# A minibinder on a Kallipyga pyrophosphohydrolase

The surface this binder covers combines tyrosine-rich loops, strands bearing hydrophobic and charged side chains, and the start of a helix. It belongs to a (deoxy)nucleoside triphosphate pyrophosphohydrolase from Kallipyga. The 63-residue binder meets it with two helices and a C-terminal tail.

Target sequence: MVIDVVVAVFCDRPERPGRIFGTEKGYGPYKGYWEFPGGKVKPGESPEEALRREIREELDVDMEILGLYRKAVHDYPEYRVKLSLYWARPLGEMTLVEAGQGRWLTGEELDPSAWLEGTRPIIEELKEVMGKDSISPDSPLGENADPLQKH

Starting binder: VSRRYISPEALDRLWDAYLAEVRSNGAELSPAEFRQAQHEFLRMMRRAAEQADGDPDDYFTPF

All structures and effects here come from a structural model and remain unverified by experiment. Each step makes substitutions in the incumbent, the best binder so far.

## The binder's helices and the target's loops

What happens with proline in place of Arg4 and serine in place of Asp12?

Prediction: The variant underperforms in silico. Arg4 hydrogen-bonds to the target's Tyr27 and forms a salt bridge with its Glu98, while proline makes no lasting contact. In the first helix, Ser12 keeps aspartate's hydrogen bond to the target's Gly28 backbone but loses the packing on Tyr27. Either loss could matter.

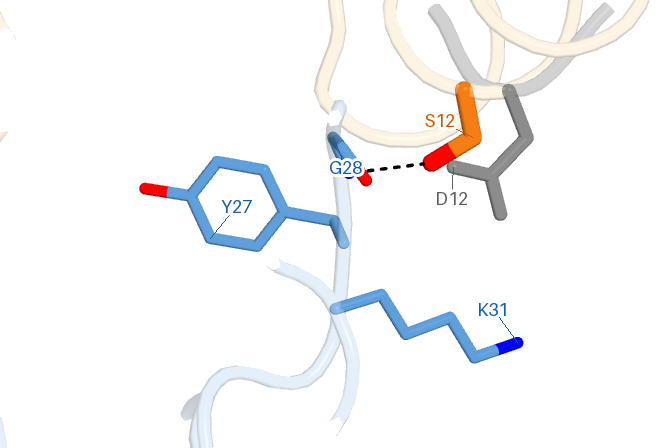
Serine in place of Asp12 near the target's Tyr27 and Gly28, with the old side chain gray, the new one orange and target residues blue. Dashes in these pictures mark polar contacts in a single prediction; the text counts only contacts that most of the models share.

How about arginine in place of Asp12 and histidine in place of Arg35?

Prediction: Affinity decreases sharply in the model, which cannot place the binder reliably. Position 12 reverses its charge, and the second helix gives up an arginine paired with the target's Glu117. Shorter, mostly neutral histidine is probably a poor replacement in that salt bridge.

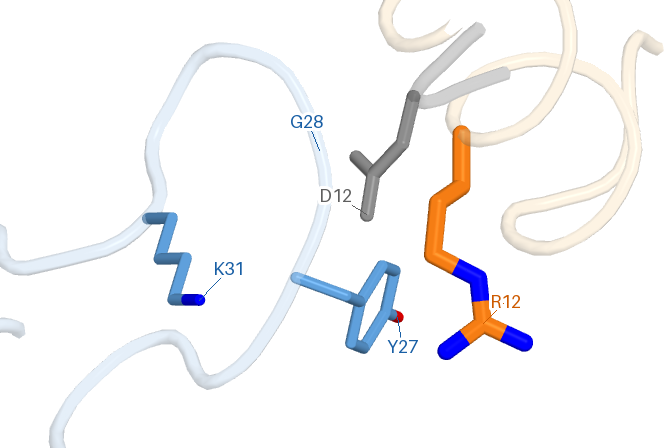
Arginine in place of Asp12, beside the target's Tyr27, Gly28 and Lys31.

## The tail and the helices together

What follows from leucine in place of Arg47, asparagine in place of Asp57 and proline in place of Phe60?

Prediction: The set is predicted to be very harmful, leaving no dependable binding mode. Arg47 only grazes the target's Glu78, so the tail seems the likelier cause. Asparagine lacks Asp57's charge for pairing with the target's Lys40, and proline removes a ring lying on the target's Met1, Ile3 and Tyr79.

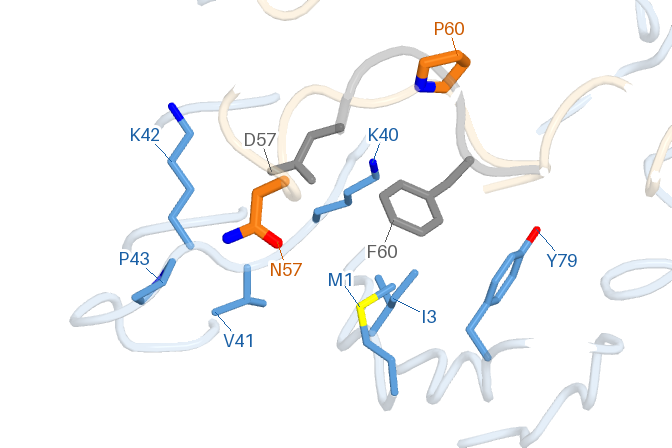
Asparagine in place of Asp57 and proline in place of Phe60, with the target's Ile3, Lys40 and Tyr79.

What do glutamate in place of Asp12 and tyrosine in place of Arg46 do?

Prediction: This pair underperforms badly in silico, and its position on the target is uncertain. Glutamate keeps the charge, but its extra length may spoil the hydrogen bond to the target's Gly28. Tyrosine cannot reproduce Arg46's salt bridge with the target's Glu78.

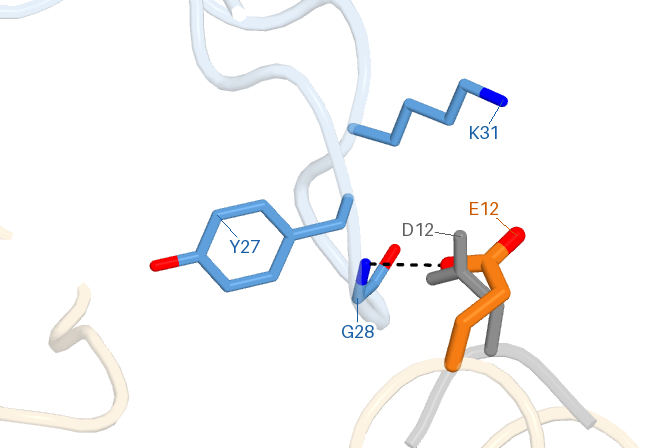
Glutamate in place of Asp12, near the target's Tyr27 and Gly28.

What about phenylalanine in place of Gln38, valine in place of Leu42 and tryptophan in place of Thr61?

Prediction: Predicted affinity decreases steeply, and no convincing complex forms. Gln38 and Leu42 both rest on the target's Pro29 and Tyr30, and phenylalanine cannot make glutamine's hydrogen bond to the Pro29 backbone. Tryptophan may also be too large where Thr61 sits among the target's Tyr30, Tyr76 and Tyr79.

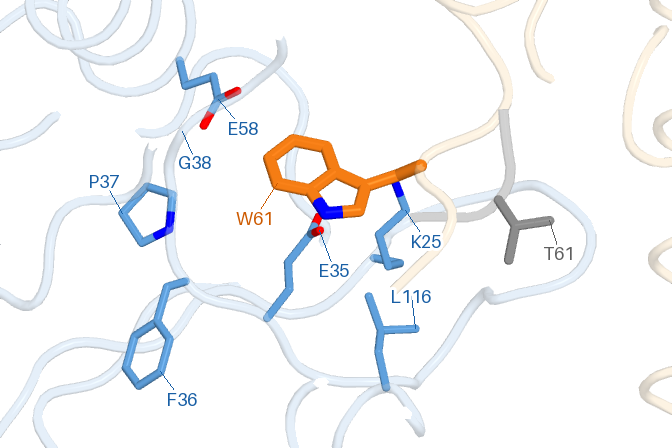
Tryptophan in place of Thr61, overlaid on the incumbent's pose, with the target's Glu35, Phe36 and Leu116.

## The tail and the target's strands

What comes of isoleucine in place of Leu42, alanine in place of Phe60 and glutamine in place of Phe63?

Prediction: The variant outperforms the incumbent in silico and replaces it. Ile42 preserves the packing on the target's Pro29 and Tyr30, while Ala60 retains only the contact with its Tyr79.

The terminal Phe63 lies mainly against hydrophobic target residues, including Val81 and Leu83. Gln63 still touches Leu83, reaches Val7 and Leu116, and hydrogen-bonds to Glu35, Thr119 and the Phe36 backbone. An amide can both donate and accept hydrogen bonds, so it plausibly suits this partly polar pocket, although no substitution is tested alone. Elsewhere, the binder's Asp55 gains a salt bridge with the target's Lys40.

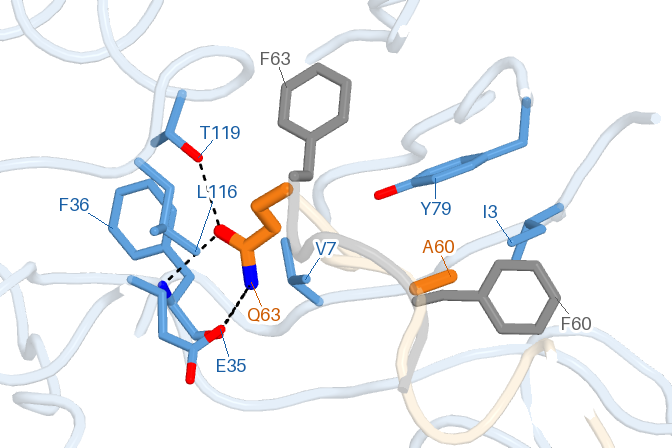
Glutamine in place of Phe63 and alanine in place of Phe60, with the target's Glu35, Phe36, Tyr79 and Thr119.

What is the effect of methionine in place of Gln38 and phenylalanine in place of Arg46?

Prediction: Modelled affinity decreases greatly, with no trustworthy placement. Methionine, like phenylalanine earlier, lacks Gln38's amide for bonding to the target's Pro29 backbone. Arg46 now lies against the target's Tyr79, and a rigid ring may fit there less readily than a flexible chain.

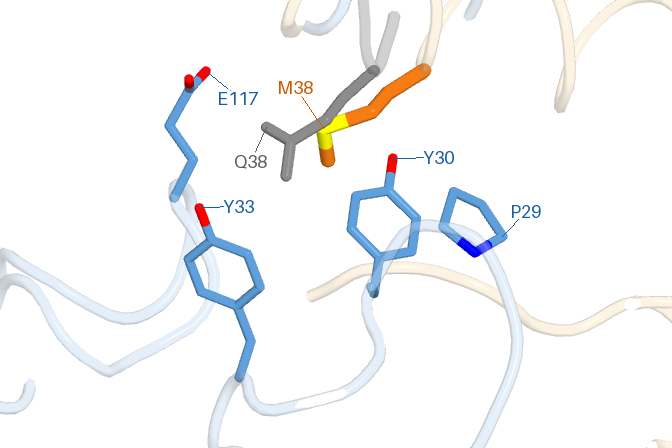
Methionine in place of Gln38, near the target's Pro29 and Tyr30.

How does the binder take threonine in place of Asp57 and methionine in place of Pro62?

Prediction: The pair is predicted to be harmless but no real gain, so the incumbent stays. Thr57 trades a salt bridge with the target's Lys40 for a hydrogen bond, and the binder's Asp58 takes up the pairing, perhaps compensating. Met62 keeps proline's contact with the target's Val5 and also touches Lys40.

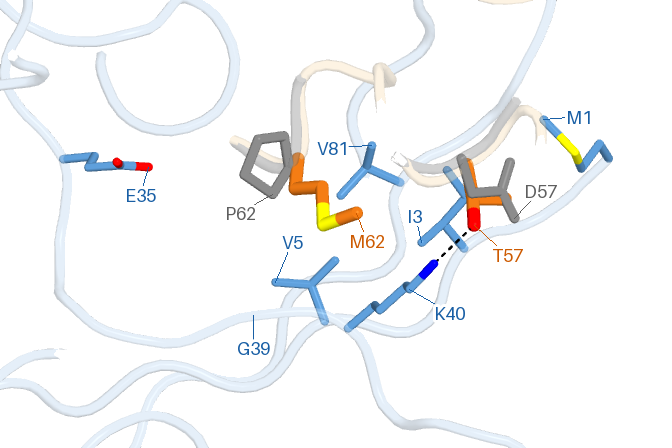
Threonine in place of Asp57 and methionine in place of Pro62, with the target's Ile3, Val5 and Lys40.

What results from leucine in place of Arg43, phenylalanine in place of Asp55 and phenylalanine in place of Gln63?

Prediction: The design underperforms severely in silico and has no settled pose. The substitutions remove Gln63's side-chain hydrogen bonds, Asp55's salt bridge to the target's Lys40 and the arginine lying on its Glu78. The starting binder docks with Phe63, so that residue alone may not explain the result.

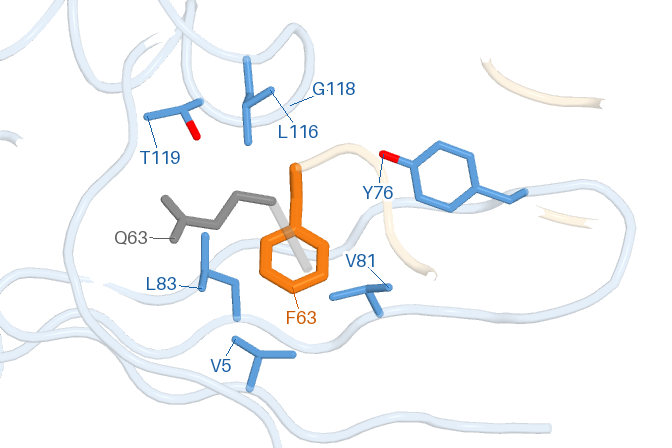
Phenylalanine in place of Gln63, among the target's Val81, Leu83 and Thr119.

## Around the target's Tyr76 and Tyr79

What happens with tyrosine in place of His39 and proline in place of Thr61?

Prediction: Predicted affinity increases, and both substitutions carry forward. Like histidine, Tyr39 lies on the target's Tyr76, Pro77 and Glu117 and hydrogen-bonds to Glu117. Pro61 keeps the backbone hydrogen bond to the target's Tyr79 and now packs against it, along with Tyr30 and Tyr76, while leaving Leu116. Proline often nests well against aromatic rings and may also stiffen the tail.

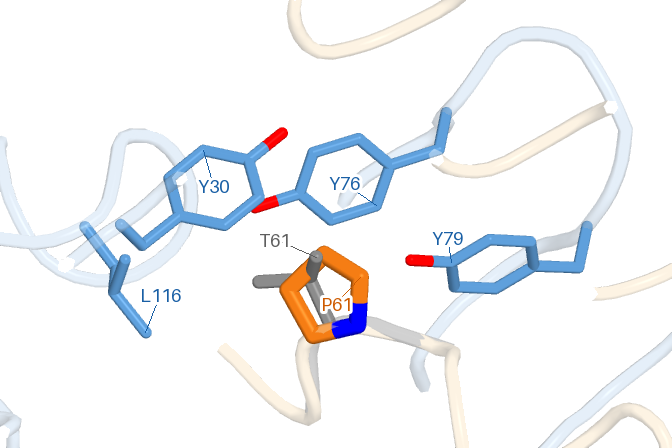
Proline in place of Thr61, among the target's Tyr30, Tyr76 and Tyr79.

What of phenylalanine in place of Tyr39 and serine in place of Pro62?

Prediction: Computed affinity is essentially unchanged, and the incumbent remains. Phe39 still covers the target's Tyr76 and Pro77 but loses its Glu117, which pairs with the binder's Arg35 instead. Ser62 still touches the target's Val5. The ring at position 39 may matter more than its hydroxyl.

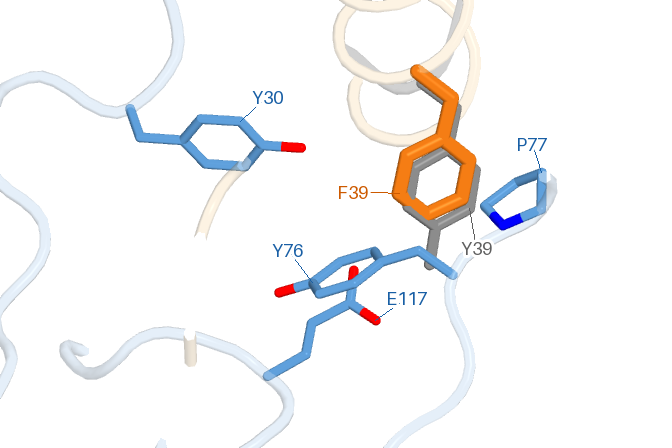
Phenylalanine in place of Tyr39, with the target's Tyr76, Pro77 and Glu117.

How do glutamate in place of Asp12, tyrosine in place of Asp57 and histidine in place of Pro61 fare?

Prediction: Together they are predicted to be very harmful, and docking becomes unreliable. Glutamate again lengthens the side chain beside the target's Gly28, tyrosine removes a charge facing its Lys40, and histidine may crowd its tyrosines. Their separate costs are unknown.

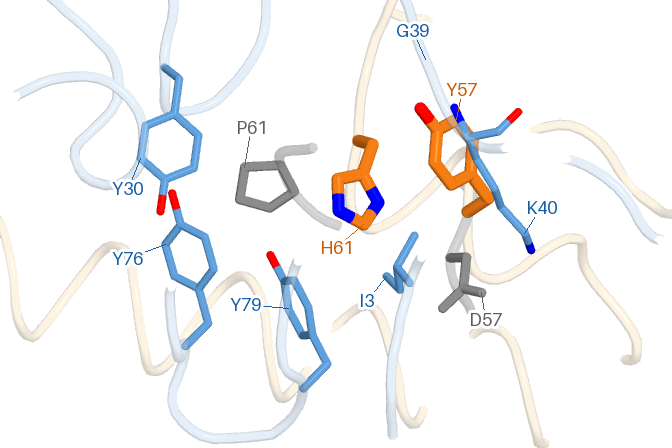
Tyrosine in place of Asp57 and histidine in place of Pro61, overlaid on the incumbent's pose, with the target's Tyr30, Lys40, Tyr76 and Tyr79.

What changes with threonine in place of Arg43 and aspartate in place of Pro61?

Prediction: The variant underperforms by a wide margin in silico. Thr43 loses the salt bridge to the target's Glu78, and Asp61 makes no persistent target contact. The binder's Tyr39 also lets go of the target's Glu117. A carboxylate, costly to strip of water, probably suits the aromatic site around position 61 poorly.

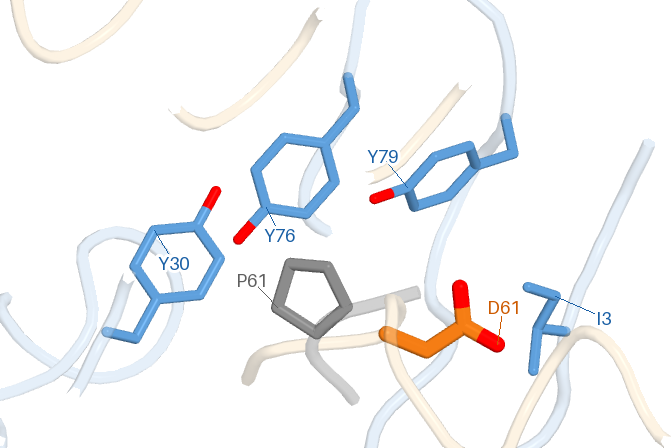
Aspartate in place of Pro61, with the target's Tyr30, Tyr76 and Tyr79.

What about methionine in place of Phe34 and tyrosine in place of Ala60?

Prediction: Affinity decreases in the model. Met34 loses a marginal contact with the target's Tyr33. Tyr60 adds the target's Tyr76 to its contact with Tyr79, but the binder's Pro61 stops packing on Tyr79. The larger ring may be displacing its neighbor.

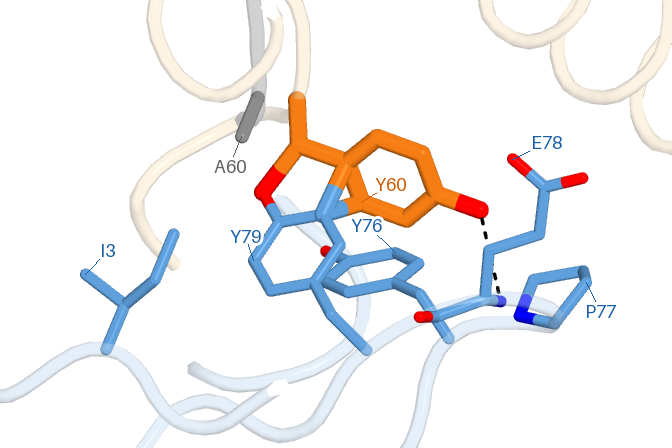
Tyrosine in place of Ala60, near the target's Tyr76 and Tyr79.

## The second helix and the tail's tip

What follows from alanine in place of Arg43 and lysine in place of Pro62?

Prediction: The pair is predicted to be helpful and enters the incumbent. Ala43 gives up the salt bridge with the target's Glu78, so that pairing appears dispensable. Lys62 keeps the contact with the target's Val5 and adds Lys40. Methionine does the same without a gain, so the contacts leave this improvement unexplained.

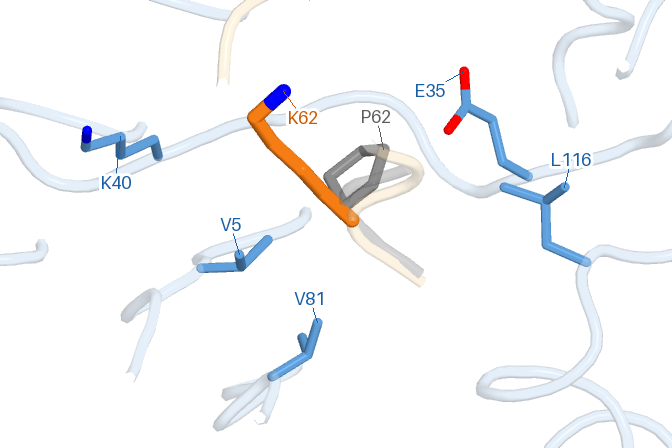
Lysine in place of Pro62, with the target's Val5, Glu35 and Lys40.

What do alanine in place of Tyr39, tyrosine in place of Pro61 and tryptophan in place of Gln63 bring?

Prediction: Predicted affinity decreases drastically, and the binder finds no credible position. Alanine removes the ring covering the target's Tyr76 and Pro77. Tyrosine and tryptophan probably overfill the tail's sites, and tryptophan cannot reproduce glutamine's bonding to the target's Glu35, Phe36 and Thr119.

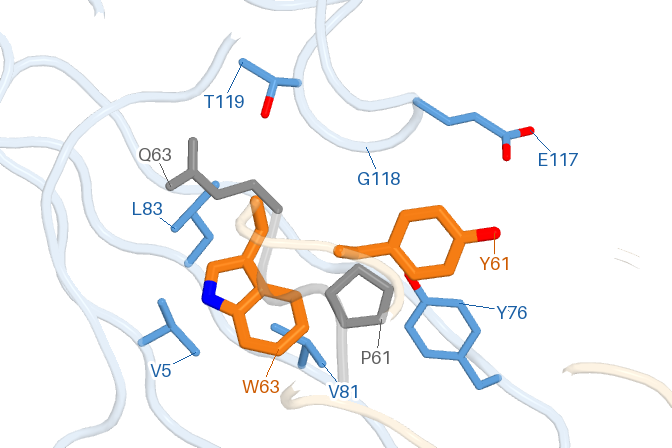
Tryptophan in place of Gln63 and tyrosine in place of Pro61, with the target's Tyr76, Leu83 and Thr119.

## The whole interface

The best design carries Tyr39, Ile42, Ala43, Ala60, Pro61, Lys62 and Gln63. It far outperforms the start in silico, with a confidently modelled interface.

Final binder: VSRRYISPEALDRLWDAYLAEVRSNGAELSPAEFRQAQYEFIAMMRRAAEQADGDPDDYAPKQ

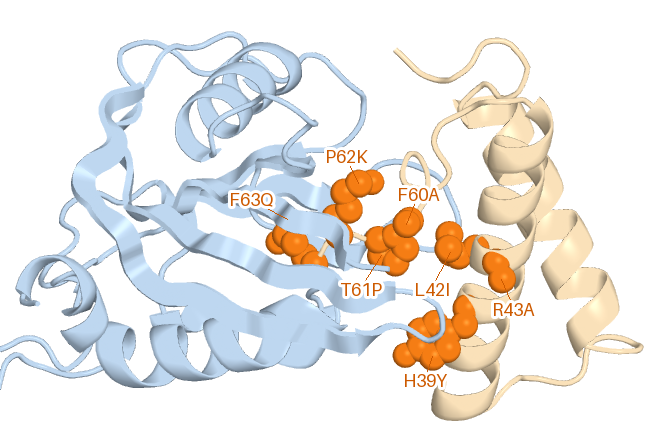
The final complex, with the target pale blue, the binder pale orange and side chains that differ from the start as orange spheres.

What does this target want from a binder?

The predictions favor a compact tail: a small residue at binder position 60, proline at 61 among the target's tyrosines, and glutamine at 63 bonding to the target's Glu35, Phe36 and Thr119. They also favor acidic residues near the target's Lys40. Position 62 tolerates varied side chains.

On the helices, they favor keeping Asp12 and Gln38 to bond with the target's Gly28 and Pro29 backbone, flanked by hydrophobic packing from the binder's Leu11, Trp15, Phe41 and Ile42. Position 39 suits an aromatic ring, and Arg46 serves the target's Glu78 and Tyr79.

Because substitutions always come in groups, each preference is an inference. With that caution, the predictions argue against bulky or acidic residues at 61, large rings at 46, 60 or 63, and trading the amide at 38 for a hydrophobic side chain.